User: A tyrosine flanked by lysine and arginine side chains stands out at this site on a bacterial RinA family transcriptional regulator.

The target sequence is: MRTSTFNYIKDILADFYKTEEYIRQREEELRHPYQEADLNAGIRGQGLHSVVTERMAITIAMDRRLWNLERNRDIIKNCLAEADEQTRVIIEELYMKKRPSLTLIGLAQQLFISKSQAYKLRNHFFEAVADELGM

The starting minibinder sequence is: SELEKLIKELEETYEVYLFARFELNNAREEYGPDDDYSKQEEIDFKEVGNEVLELIRQVKEAANQ

Modelled complex:
């Protein structure tokens, strides 16, 4: 696996719960269109075209970012769901916490598996994510 | 055979060694060399390195029989 692919997957994992929270908040905002109505009501005349065009550009950029975040979230969620319990523990403890408290080898000891087996489980998960990402 | 088993174990342990080196480098970059997590990664790296060296010794011994 290329180092850039590995680092990209690490970043997605590290941000997973923050991404879920952001998606949830964005969905709640779409159910409450108050902000758009206030913007339209407050601007009339020559400035309206420029404000609408800028608002559309911001909305389009946010929708593309949201789509990528949802795609990445779904890939990680599905890969975690398909993984066995030992793999999920390894990934969550090493890559999905802001500050890991255990190394892979330390975690292997706690799970009563070999260092080699822990490494293989971790690698298999990263390869599965990379495959789903098309990388 | 015993030699084949040792060679396979050496190959697998060497991959863990390369991973442990990569993780130590990442920990030092992220947290600094004096952080407790980086020190634990260094301990783990040295331990796996010693296991590789011991497996090399065992392979040589088995190959001479």
């Amino acid at each position: 696996m290329r180092t850039s692919t590995f680092n990209y997957i690490k970043d997605i994992l590290a941000d997973f719960y923050k991404t879920e929270e952001y998606i949830r908040q964005r969905e709640e905002e779409l159910r409450h269109p108050y902000q758009e109505a206030d913007l339209n009501a407050g601007i009339r005349g020559q400035g309206l075209h420029s404000v609408v065009t800028e608002r559309m550009a911001i909305t389009i950029a946010m929708d593309r970012r949201l789509w990528n975040l949802e795609r990445n979230r779904d890939i990680i969620k599905n890969c975690l769901a398909e993984a066995d319990e030992q793999t999920r523990v390894i990934i969550e403890e090493l890559y999905m916490k802001k500050r890991p408290s255990l190394t892979l080898i330390g975690l292997a000891q706690q799970l009563f598996i070999s260092k080699s087996q822990a490494y293989k489980l971790r690698n298999h998960f990263f390869e599965a994510v990379a495959d789903e990402l098309g990388m | 055979s015993e030699l084949e088993k040792l060679i396979k174990e050496l190959e697998e342990t060497y991959e863990v060694y390369l991973f442990a080196r990569f993780e130590l480098n990442n920990a030092r970059e992220e947290y600094g060399p004096d952080d407790d997590y980086s020190k634990q990664e260094e301990i783990d790296f040295k331990e796996v390195g010693n296991e590789v060296l011991e497996l090399i010794r065992q392979v040589k011994e088995a190959a001479n029989q």

How do they meet?

Model: All structures and outcomes here are computed predictions, and none has been checked by experiment. The binder's first helix runs past target Tyr119 and Phe6, its second lies along target Thr103 and Lys115, and the loop between them reaches target Arg99.

User: What does N26Q+E41N do? Binder Asn26, in the first helix, grazes target Phe6 and Lys10, while Glu41, in the second, rests against target Thr103.

Model: The design ranks better than the start and becomes the current lead. Binder Gln26 hydrogen-bonds to target Lys10, and Asn41 only brushes target Thr103. Glutamine's longer reach may help, but the substitutions arrive together, so neither can take the credit.

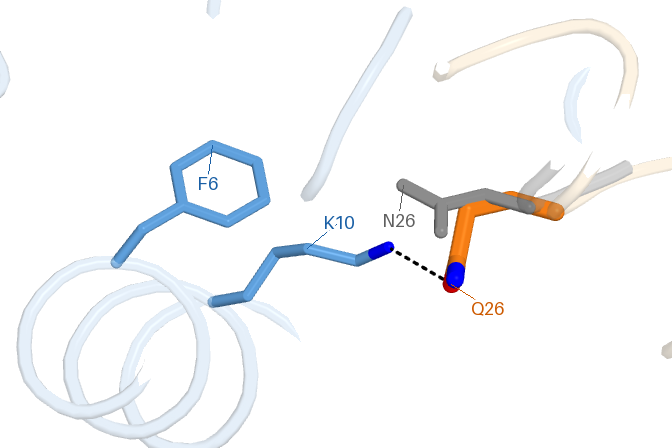
N26Q is shown beside target Phe6 and Lys10, with the old side chain gray, the new one orange and target residues blue. These views use one predicted model apiece and draw its polar contacts as dashes; a bond that most other predictions lack is treated as absent in the text.

User: And E15F, where the binder's first-helix glutamate lies against target Tyr119?

Model: It scores about level with the current lead and is not kept. The new ring touches target Ser116, Tyr119 and Lys120. Nearby, binder Glu23 gains a salt bridge to target Arg122, while binder Glu12 loses one to target Lys120, so gains and losses may cancel.

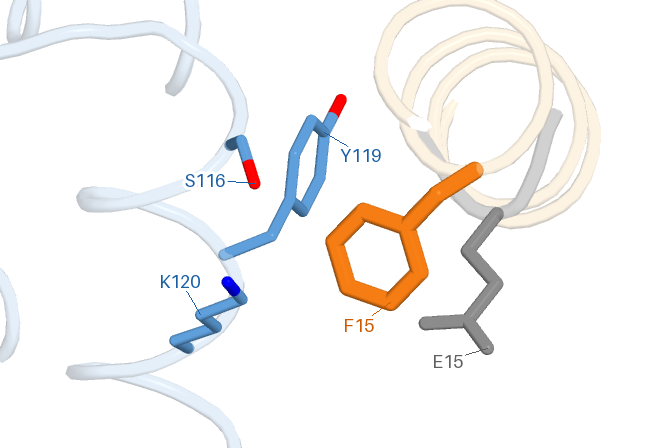
E15F is shown with target Ser116, Tyr119 and Lys120.

User: Binder Tyr31, at the end of the first helix, leans on target Arg99. What happens with Y31T?

Model: This is predicted to diminish binding, so tyrosine stays. Threonine makes no lasting target contact, and binder Tyr37 loses its packing against target Leu102 and Thr103. The large ring probably helps seat this end of the binder on the target's loop.

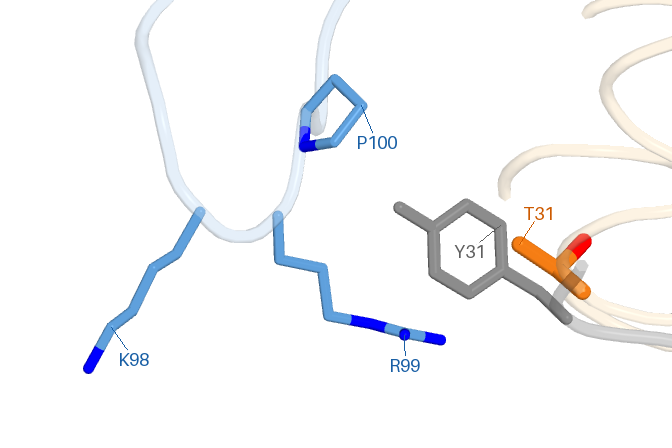
Y31T is shown with target Lys98, Arg99 and Pro100.

User: What about V48W+E51Y? In the binder's second helix, Val48 touches target Lys115, and Glu51 forms a salt bridge with that lysine.

Model: The design ranks far worse and is dropped. The prediction settles on no reliable binding arrangement, so there are no new contacts to interpret. Two bulky rings may crowd this patch, though that is only a guess.

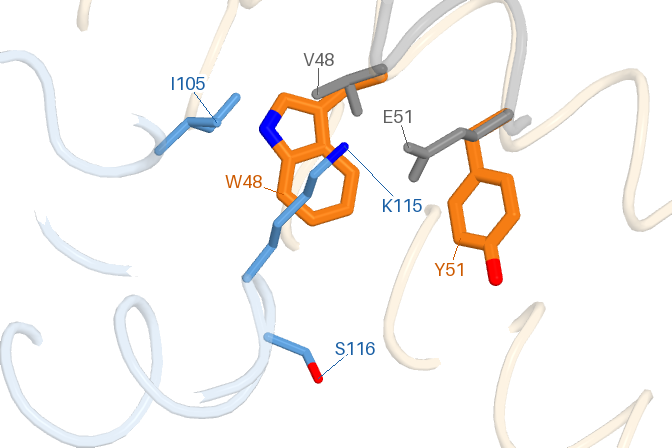
V48W+E51Y is shown with target Ile105, Lys115 and Ser116.

User: How does F19N fare? This first-helix phenylalanine sits against target Leu104, Tyr119 and Arg122.

Model: It is predicted to boost binding and joins the current lead. Binder Asn19 stays against target Tyr119 and hydrogen-bonds to target Asn123. Binder Glu12 also gains a hydrogen bond to target Ser116, though some packing elsewhere is lost. A small amide seems to suit this partly polar surface better than a hydrophobic ring.

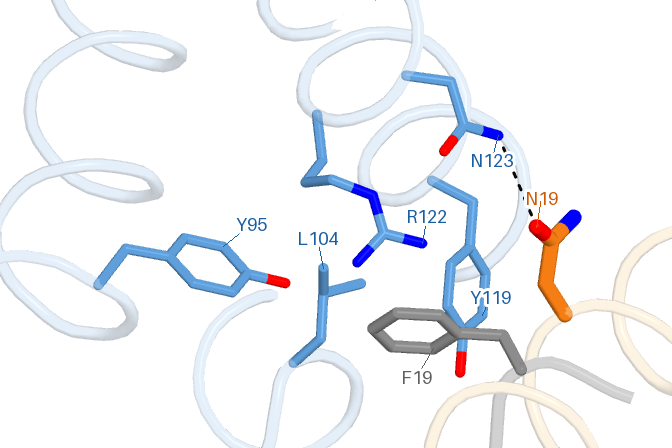
F19N is shown with target Tyr95, Leu104, Tyr119, Arg122 and Asn123.

User: And N64A? Binder Asn64, near the end of the second helix, has no stable contact with the target.

Model: The substitution is predicted to be harmless but brings no gain, so it is left out. Alanine makes no stable contact either, presumably because the position lies away from the interface.

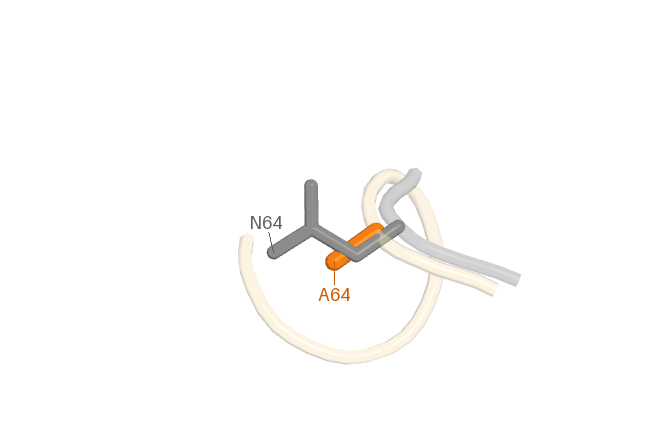
N64A is shown with no target residue near enough to draw.

User: In the current lead, first-helix Glu23 touches target Tyr119 and forms a salt bridge with target Arg122. What does E23D do?

Model: This design is predicted to bind more tightly and becomes the current lead. Binder Asp23 keeps the salt bridge and now hydrogen-bonds to target Tyr119. Shorter by one methylene, aspartate likely places its carboxylate where it can serve both partners, with less flexibility to lose on binding.

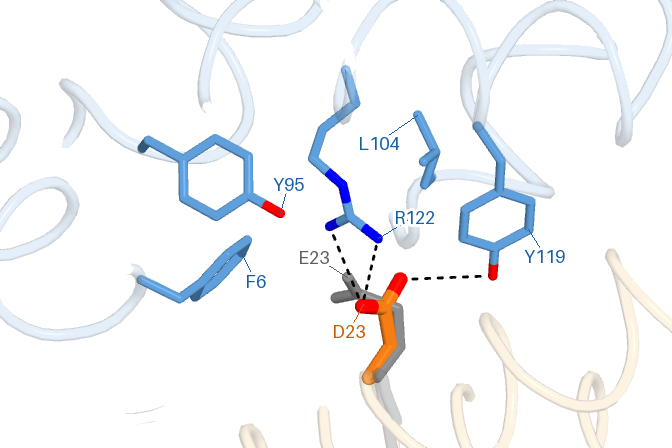
E23D is shown with target Phe6, Tyr95, Leu104, Tyr119 and Arg122.

User: Binder Ala20, on the same helix, just skims target Tyr119. What about A20T?

Model: The ranking hardly moves, and alanine stays. Threonine makes fuller contact with the tyrosine, but any benefit may be offset by its poorer fit to a helical backbone.

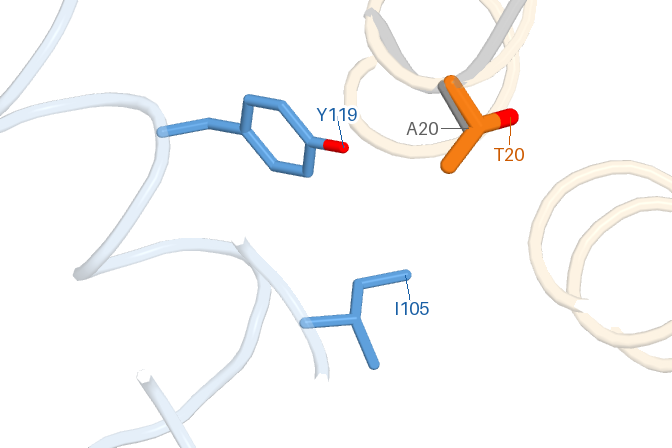
A20T is shown with target Ile105 and Tyr119.

User: What of Q26E? Binder Gln26 now rests on target Phe6 and hydrogen-bonds to target Asn7 and Lys10.

Model: Predicted binding is essentially unchanged, so the current lead stands. Glutamate trades those contacts for a salt bridge with target Lys10, apparently an even exchange.

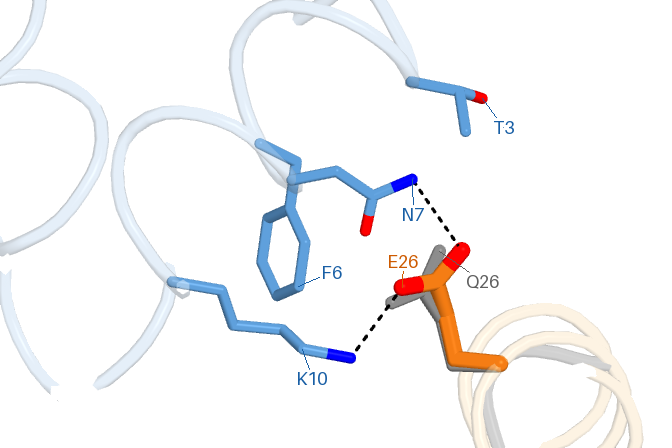
Q26E is shown with target Thr3, Phe6, Asn7 and Lys10.

User: How about F22W+D44S? First-helix Phe22 touches target Thr3 and Phe6. Second-helix Asp44 touches target Thr103 and Ile105, hydrogen-bonding to the threonine.

Model: The pair scores below the current lead and is set aside. Binder Trp22 keeps the same partners, while Ser44 retains only target Ile105, and binder Gln40 also loses target Thr103. A looser hold on that threonine is a plausible cause, but the larger ring could contribute too.

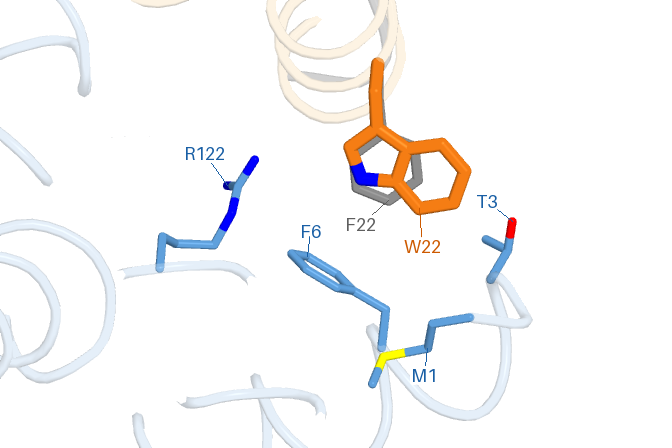
F22W is shown with target Met1, Thr3, Phe6 and Arg122.

User: And N41D+V48Y? Along the binder's second helix, Asn41 now lies against target Thr103, and Val48 against target Lys115.

Model: The design is predicted to bind far more weakly, and neither substitution is kept. Binder Asp41 scarcely reaches target Thr103. Binder Tyr48 contacts target Ile105 and Lys115 and hydrogen-bonds to the lysine, which loses its salt bridge with binder Glu51. The hydrogen bond from binder Asp23 to target Tyr119 also disappears. As with V48W+E51Y, a large ring may shift the binder, although neither design isolates that effect.

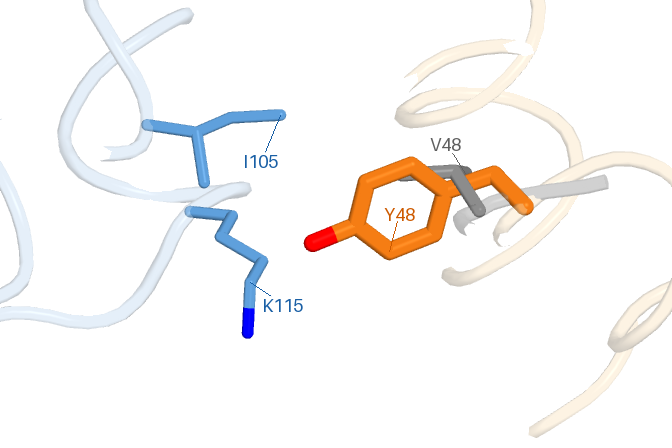
V48Y is shown with target Ile105 and Lys115.

User: What does D23I do, given binder Asp23's hydrogen bond to target Tyr119 and salt bridge with target Arg122?

Model: It is predicted to be very harmful, so aspartate remains. Isoleucine nestles against target Leu104, Tyr119 and Arg122 but can form neither polar interaction. Hydrophobic contact appears to be a poor replacement for the carboxylate.

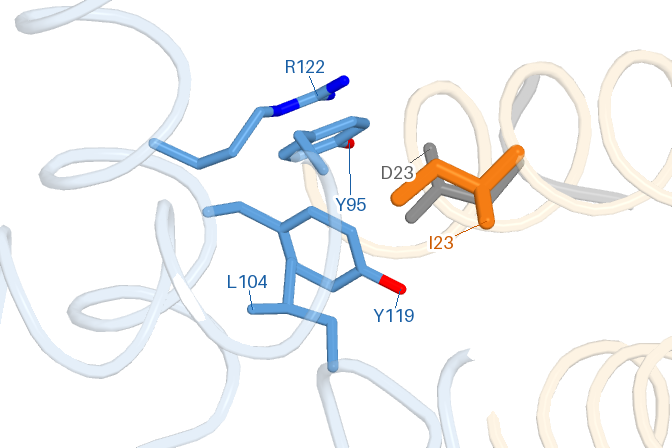
D23I is shown with target Tyr95, Leu104, Tyr119 and Arg122.

User: Binder Glu51 pairs with the charge of target Lys115. What happens with E51D?

Model: The design ranks about the same, and the current lead keeps glutamate. The shorter aspartate makes only glancing contact with the lysine, which suggests that this salt bridge contributes little.

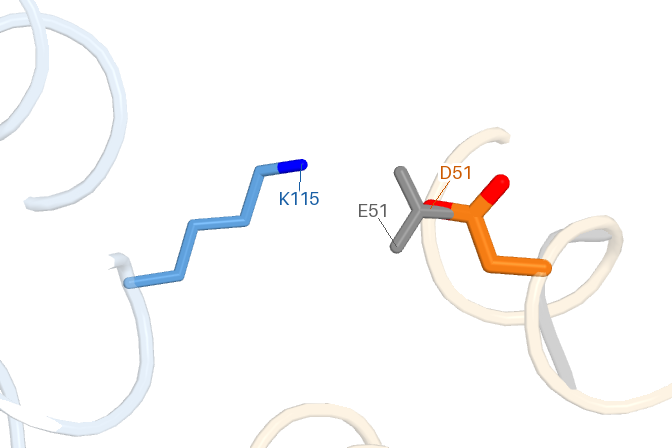
E51D is shown with target Lys115.

User: And F22V, replacing the binder ring that lies against target Thr3 and Phe6?

Model: That ranks worse and is not adopted. Valine has no persistent target contact, and binder Asn19 loses its hydrogen bond to target Asn123. The position probably needs phenylalanine's reach to cover this patch.

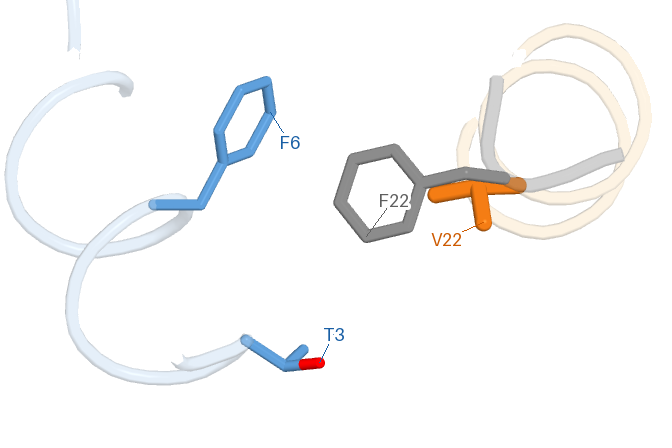
F22V is shown with target Thr3 and Phe6.

User: What about D23F+E51Y? Binder Asp23 engages target Tyr119 and Arg122, and binder Glu51 pairs with target Lys115.

Model: It scores far below the current lead and is discarded. Binder Phe23 lies against target Leu104, Tyr119 and Arg122 without the polar bonds, while binder Tyr51 finds no steady partner. Binder Gln26 also loses its hydrogen bond to target Asn7. Given D23I, losing the aspartate could explain much of the drop, though E51Y may add to it.

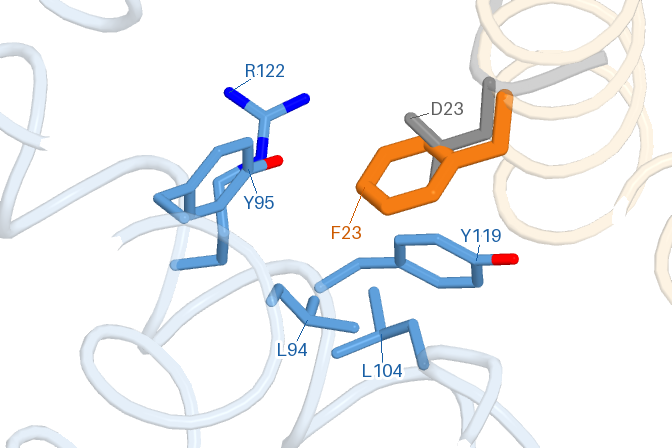
D23F is shown with target Leu94, Tyr95, Leu104, Tyr119 and Arg122.

User: How does D23A+D35S do? It replaces the same partner of target Tyr119 and Arg122, plus the binder's loop aspartate, which forms a salt bridge with target Arg99.

Model: Together they are predicted to diminish binding greatly, so both aspartates stay. Binder Ala23 only grazes target Tyr119, binder Ser35 holds no contact, and binder Tyr31 shifts from target Arg99 to Pro100. Removing the acidic partners of both arginines is the likely cause, but their shares cannot be separated.

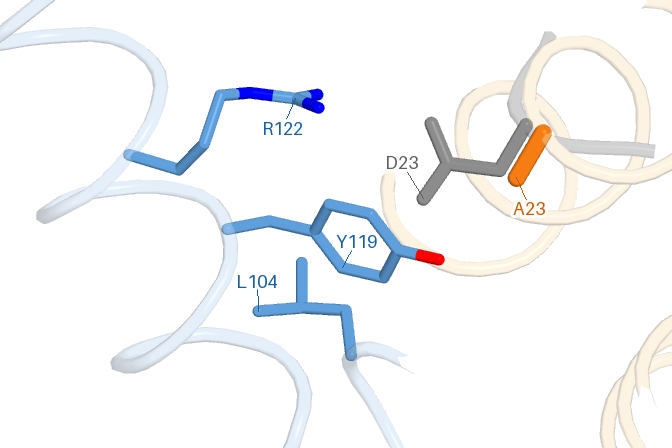
D23A is shown with target Leu104, Tyr119 and Arg122.

User: And Q26L, where the binder's glutamine touches target Phe6 and hydrogen-bonds to target Asn7 and Lys10?

Model: It scores on a par with the current lead, which is retained. Leucine keeps the contact with target Phe6 and gives up the hydrogen bonds. Those bonds seem dispensable, or hydrophobic contact makes up for them.

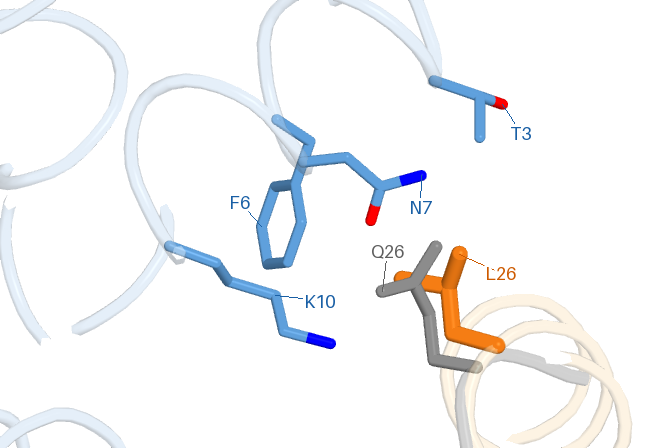
Q26L is shown with target Thr3, Phe6, Asn7 and Lys10.

User: Which design ranks best overall?

Model: The one carrying F19N+E23D+N26Q+E41N. It ranks far better than the start, and its interface is predicted with confidence.

Its sequence is: SELEKLIKELEETYEVYLNARFDLNQAREEYGPDDDYSKQNEIDFKEVGNEVLELIRQVKEAANQ

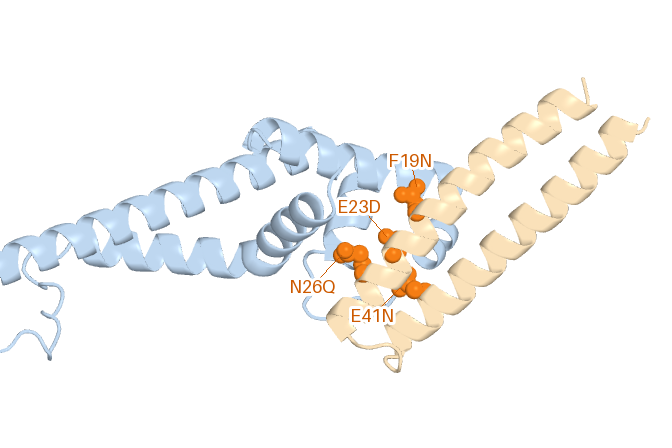
The whole complex is shown with the target pale blue, the binder pale orange and the side chains of F19N+E23D+N26Q+E41N as orange spheres.

User: What does this target want from a binder?

Model: The predictions most clearly favor short polar side chains around target Tyr119: aspartate at binder position 23, linking that tyrosine and target Arg122, and asparagine at binder position 19, reaching target Asn123. They also favor aromatic rings at binder positions 22 and 31, with phenylalanine against target Thr3 and Phe6, and tyrosine against target Arg99.

Keeping binder Asp35, Asp44 and the compact Val48 looks prudent, though that evidence comes only from paired substitutions. Binder Tyr37, Gln40 and Asn41 line the target loop around Thr103, but their individual contributions are unresolved. Binder position 26 accepts glutamine, glutamate or leucine, and the single substitutions at 15, 20, 51 and 64 make little predicted difference.

The predictions disfavor hydrophobic replacements at binder position 23, small side chains at 22 or 31, and probably bulky rings at 48.